# Tuning a nanobody against RusA

The target is endodeoxyribonuclease RusA from Pseudomonadota, an enzyme that resolves Holliday junctions in DNA. The site combines its N-terminal strand, the loop that follows and the face of a neighbouring helix.

Target sequence: MIYLELPWPPRELSPNHRAHYQAKARAVKSYRRLCMAFAYNARQELPAGKLLMKIEFCPPDRRARDDDNMLASFKAGRDGIADGLKVNDNRFATQFEVGEPVKGGLVKVLIEVVS

Starting nanobody (VHH): QVQLVESGGGMVQPGGSLRLSCAASGFTSSNNFEAWVRRAPGKGPEWVSTIPGGDSDIYYADSVKGRFTISRDNAKNTLYLQMNSLKPEDTALYYCARAKKEKSKNIVSVHLYWGQGTQVTVSS

Numbering runs sequentially along each chain, not by an antibody scheme, and every mutation is in the binder. All structures and outcomes here are computed predictions, not experimental measurements.

In the starting design, our first baseline, CDR3 pairs with the target strand from M1 to E5, while CDR1, CDR2 and part of the framework meet the helix.

## 1. S109Y

S109 in CDR3 rests against target Y3. With tyrosine here, the candidate scores below the baseline. Y109 still touches Y3, but binder N106 loses its backbone hydrogen bond to target M1, so the bulky ring may disturb the end of the strand pairing.

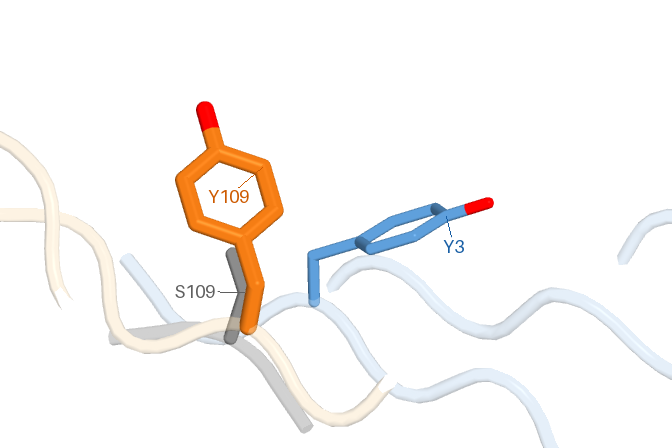
S109Y beside target Y3, with the old side chain gray, the new one orange and the target blue. Dashes in these pictures mark polar contacts in a single prediction; the text goes by what most predictions agree on, which may be fewer bonds.

## 2. V108S

V108 in CDR3 forms backbone hydrogen bonds with target M1 and Y3 and touches A42. Serine comes out about level. It keeps those contacts, probably because they depend little on valine's branching. Elsewhere, binder R39 gains a salt bridge to target D61, and binder K101 loses its hydrogen bond to target N41.

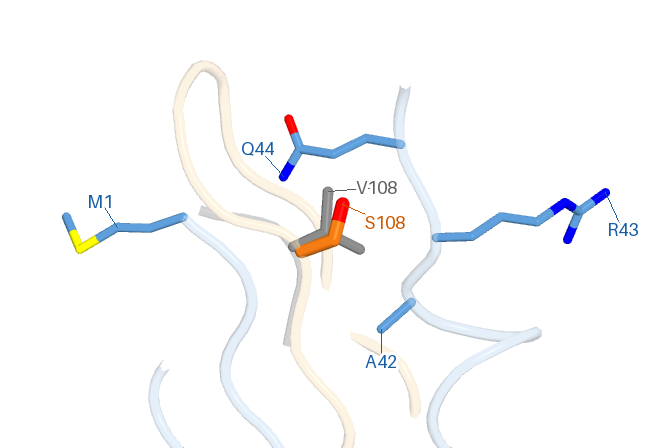
V108S with target M1, A42, R43 and Q44.

## 3. H111Y

H111 in CDR3 lies against target Y3 and E5 and hydrogen-bonds to the latter. Tyrosine leaves the prediction essentially unchanged. It touches both residues without the hydrogen bond, suggesting that this bond contributes little.

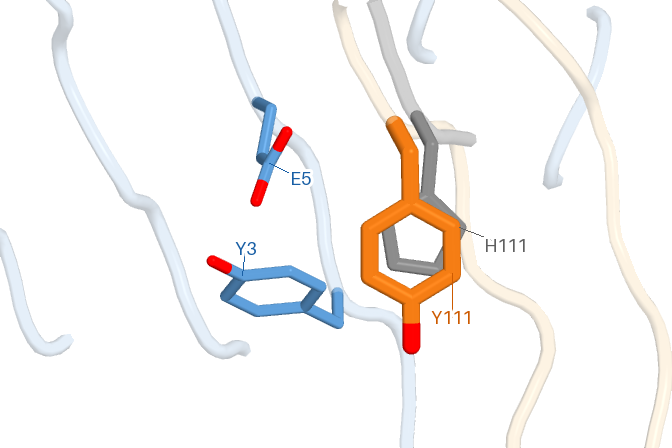
H111Y with target Y3 and E5.

## 4. V110R

V110 in CDR3 pairs its backbone with target Y3 and E5, and its side chain sits among L4, F38, N41 and A42. Arginine scores far below the baseline. No reliable arrangement of the complex emerges, but a long, charged side chain plausibly cannot fit this largely nonpolar pocket between strand and helix.

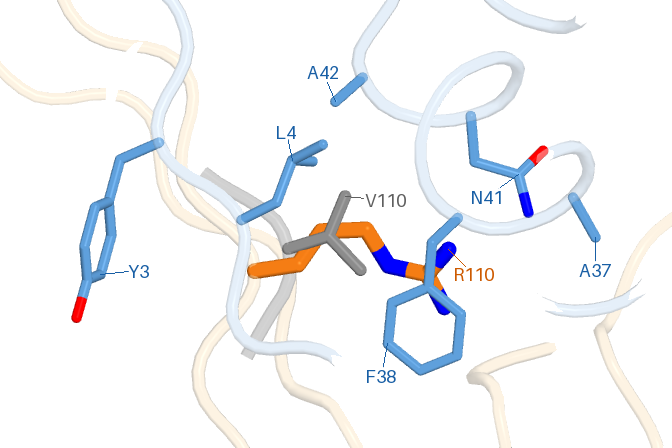
V110R with target L4, F38, N41 and A42.

## 5. I107E

I107 in CDR3 leans on target M1. Glutamate scores about the same and still reaches M1. Tolerance of a charge suggests that this position is partly exposed to solvent.

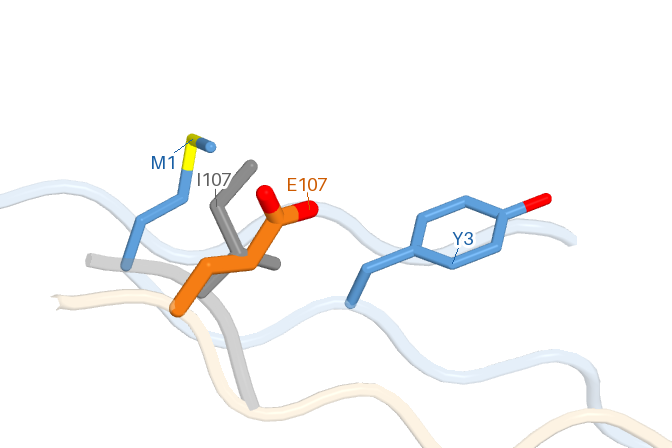
I107E with target M1 and Y3.

## 6. L112D

L112 in CDR3 hydrogen-bonds through its backbone to target E5 and nestles against E5, P7 and F38. Aspartate is predicted to diminish binding sharply. The binder can no longer be placed with confidence, perhaps because burying a carboxylate beside proline and phenylalanine costs it water without supplying a partner.

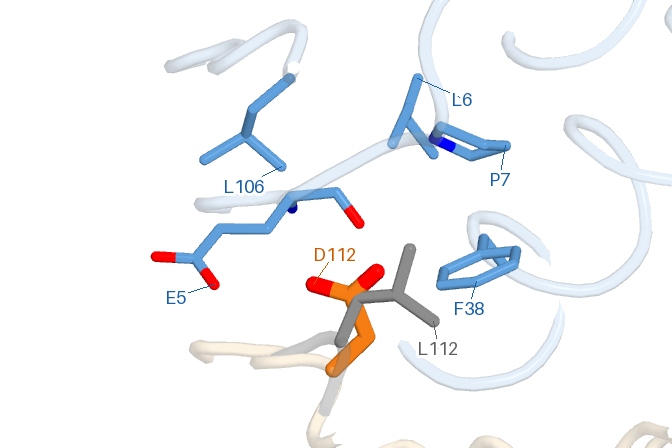
L112D with target E5, P7, F38 and L106.

## 7. I107F

Here I107, which contacts target M1, becomes phenylalanine. The candidate is on a par with the baseline. The ring reaches target Y3 as well as M1, so an extra contact does not guarantee a predicted gain.

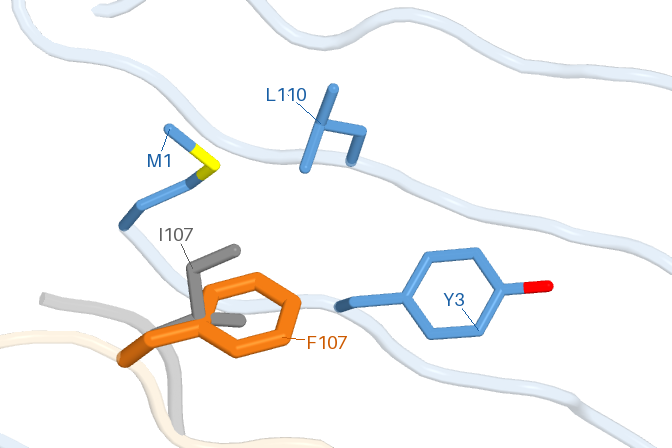
I107F with target residues M1, Y3 and L110.

## 8. V110I

V110 occupies the pocket lined by target L4, F38, N41 and A42. Isoleucine comes out ahead in the prediction, and V110I joins the baseline. Its neighbours and backbone hydrogen bonds are unchanged. The extra carbon probably fills the pocket better while preserving the β-branching that suits a strand.

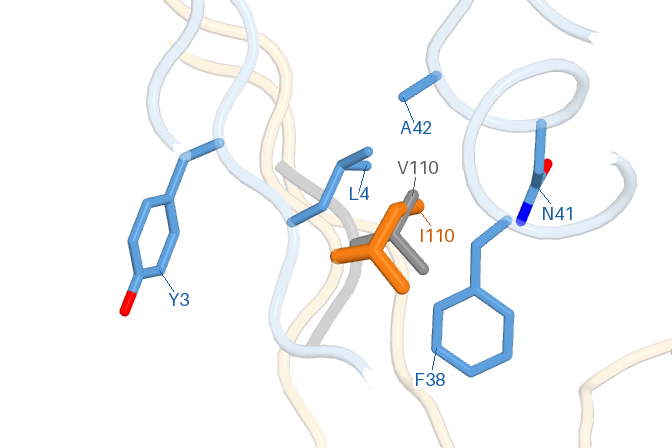
V110I with target L4, F38, N41 and A42.

## 9. V108M

V108 pairs with target M1 and Y3 and sits against A42. Methionine makes no appreciable difference to the prediction. The same contacts remain, and the longer side chain apparently finds nothing more to grip.

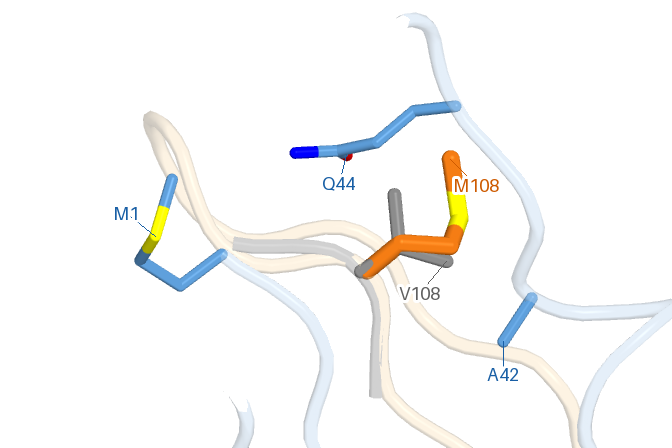
V108M with target M1, A42 and Q44.

## 10. F33Y

In the current baseline, F33 in CDR1 touches target P7, L34 and F38. Tyrosine scores about level. It keeps L34 and F38 but gives up P7, and binder G42 loses a backbone hydrogen bond to target R63. Either ring seems adequate against the helix.

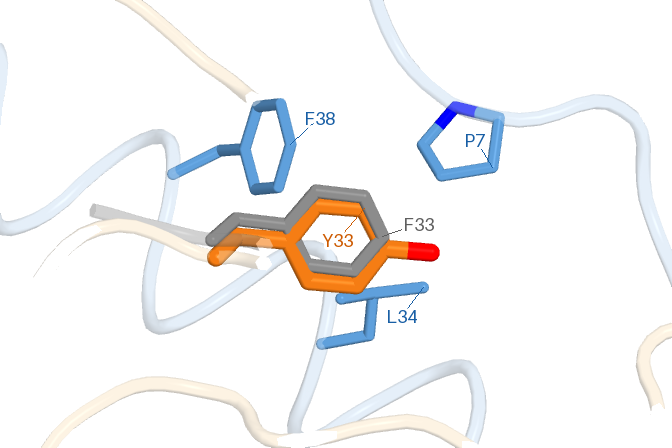
F33Y with target P7, L34 and F38.

## 11. N106D

N106 in CDR3 shares a backbone hydrogen bond with target M1. Aspartate leaves the outcome much the same. The bond persists, as expected when no side chain is involved. Binder D62 gains contact with target R26, while binder G42 and W114 lose their links to target R63 and G104, respectively.

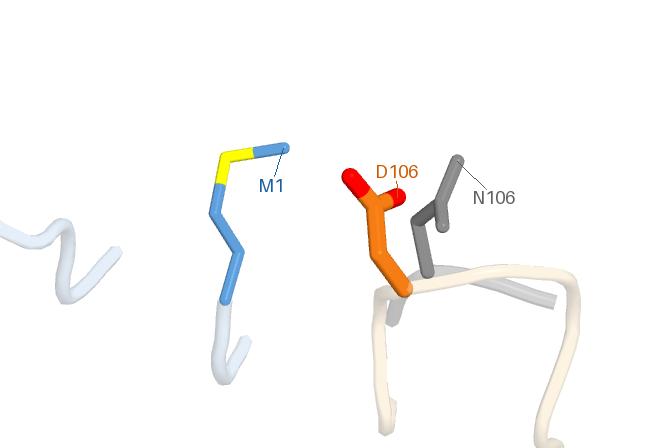
N106D with target M1.

## 12. V108G

Glycine removes the V108 side chain that meets target A42. This candidate comes out behind in the prediction. Backbone pairing survives, but the A42 contact goes, and binder I110 no longer touches target L4. Since serine and methionine are tolerated, the likely problem is glycine's flexibility or its lack of any side chain.

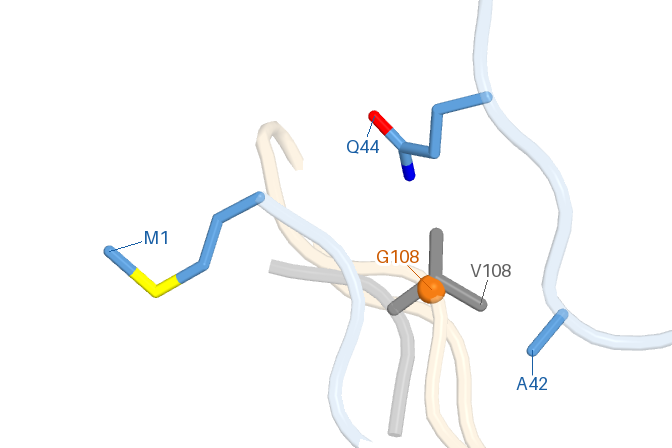
V108G with target M1, A42 and Q44.

## 13. I107V

I107 now contacts both target M1 and Y3. Valine roughly ties with the baseline. It keeps only M1, and the bond from binder G42 to target R63 disappears. Contact with Y3 from this position again looks dispensable.

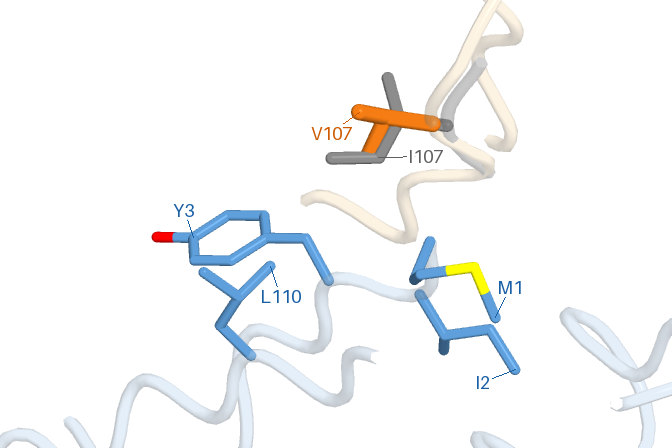
I107V with target residues M1, I2, Y3 and L110.

## 14. I110N

I110 fills the space among target L4, F38, N41 and A42. Asparagine scores below the baseline. It retains strand pairing and adds a hydrogen bond to the F38 backbone, but loses the pocket packing. The salt bridge from binder D57 to target R33 is among the other losses. A polar bond apparently cannot replace nonpolar filling here.

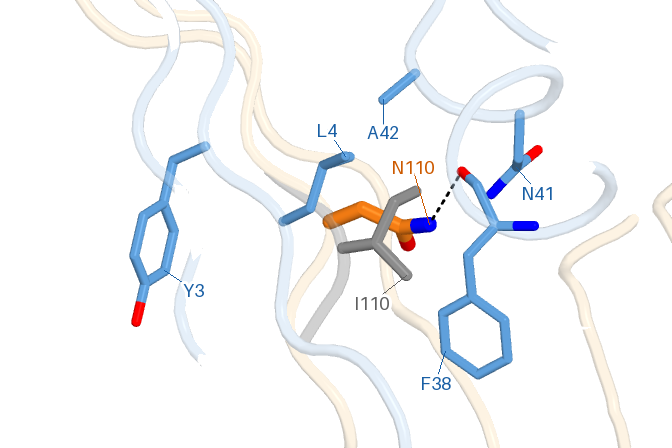
I110N with target L4, F38, N41 and A42.

## 15. K101R

K101 in CDR3 hydrogen-bonds to the backbone of target N41. Predicted binding holds steady with arginine. It makes the same bond, so either donor seems to serve, although binder P45 loses contact with target G104.

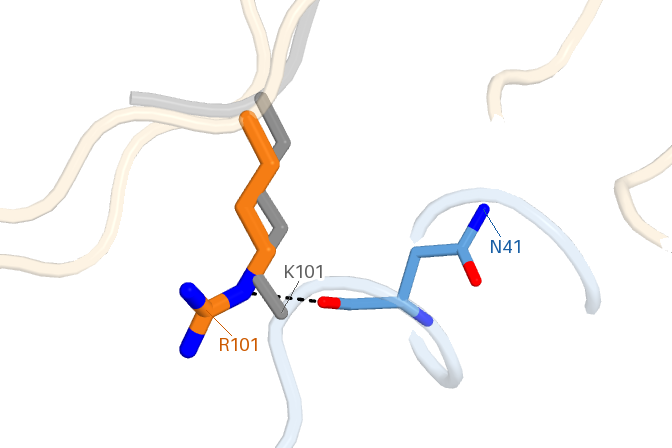
K101R with target N41.

## 16. L112W

L112 now sits against target E5, P7 and L106, with its backbone bonded to E5. Tryptophan comes out far behind in the prediction. The binder shifts: W112 touches only target F38, and binder F33 slides from target P7 and L34 to A37 and N41. The indole is probably too large, so being hydrophobic is not enough.

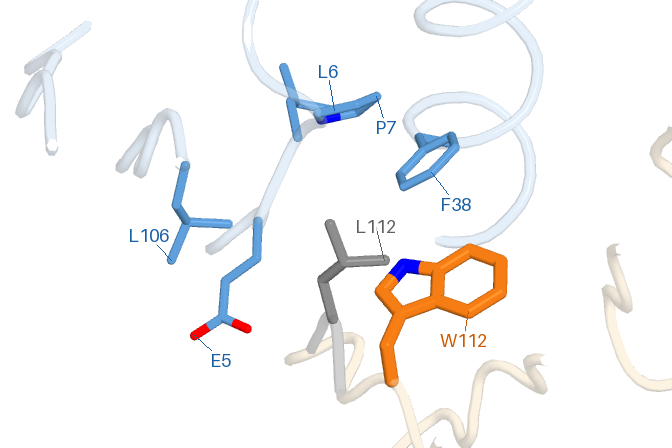
L112W with target E5, P7, F38 and L106.

## 17. L112N

Asparagine puts a similarly sized polar group where L112 meets target E5, P7 and L106. It scores far below the baseline. The binder again moves, leaving N112 against target F38 without the E5 hydrogen bond. Together with aspartate and tryptophan, this suggests that both leucine's shape and its nonpolar character matter.

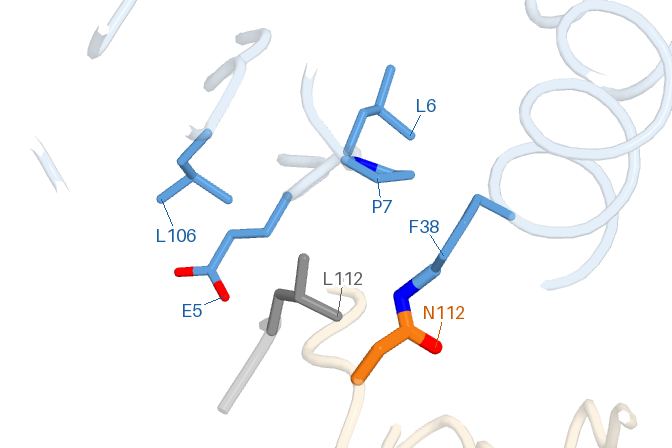
L112N with target E5, P7, F38 and L106.

## 18. P52L

P52 in CDR2 has no consistent contact with the target. Leucine is predicted to boost binding, and P52L is carried forward with V110I. L52 reaches target L34 and A37, while binder G42 loses its bond to target R63. Covering this nonpolar helix patch likely explains the gain, though removing proline could also relax the loop.

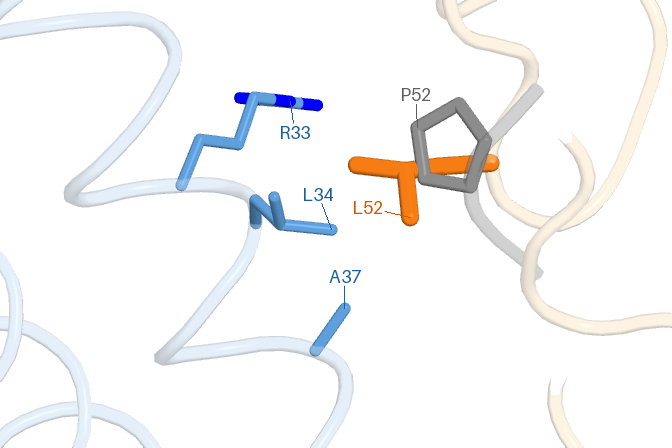
P52L with target R33, L34 and A37.

## 19. N32I

N32 in CDR1 only grazes target N41. Isoleucine scores above the baseline and is kept. It settles against target F38 and N41, although binder D57 loses its packing against target R33. The branched nonpolar side chain probably extends the hydrophobic cluster around F38.

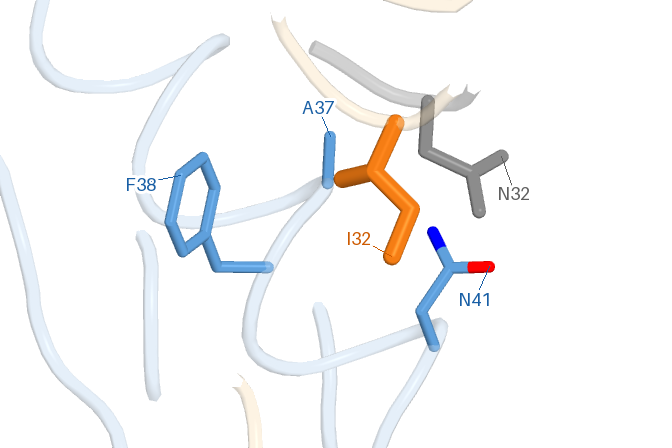
N32I with target A37, F38 and N41.

## What RusA wants from a binder

The best design is N32I+P52L+V110I, which scores far above the start and has a confidently predicted interface.

Final sequence: QVQLVESGGGMVQPGGSLRLSCAASGFTSSNIFEAWVRRAPGKGPEWVSTILGGDSDIYYADSVKGRFTISRDNAKNTLYLQMNSLKPEDTALYYCARAKKEKSKNIVSIHLYWGQGTQVTVSS

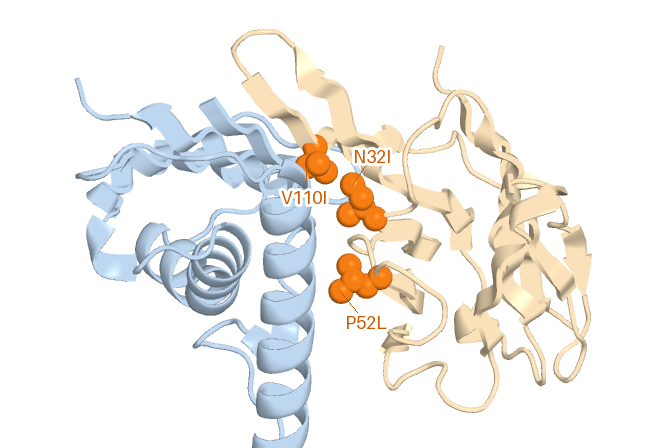
The final complex, with RusA pale blue, the binder pale orange and the side chains of N32I+P52L+V110I as orange spheres.

The predictions favor a CDR3 whose backbone pairs with target M1, Y3 and E5, anchored by nonpolar side chains at binder positions 110 and 112. Isoleucine does best of those tried at 110, between target L4 and the helix. Leucine does best at 112, beside target P7 and L106.

They also favor hydrophobic cover on the helix: binder I32 against target F38 and N41, binder L52 against target R33, L34 and A37, and phenylalanine or tyrosine at binder position 33. Binder positions 101, 106, 107 and 111 accept the tested mutations without benefit, as does 108 provided it keeps a side chain.

The choices to avoid, according to the predictions, are charged or polar residues at 110 and 112, tryptophan at 112, glycine at 108 and tyrosine at 109.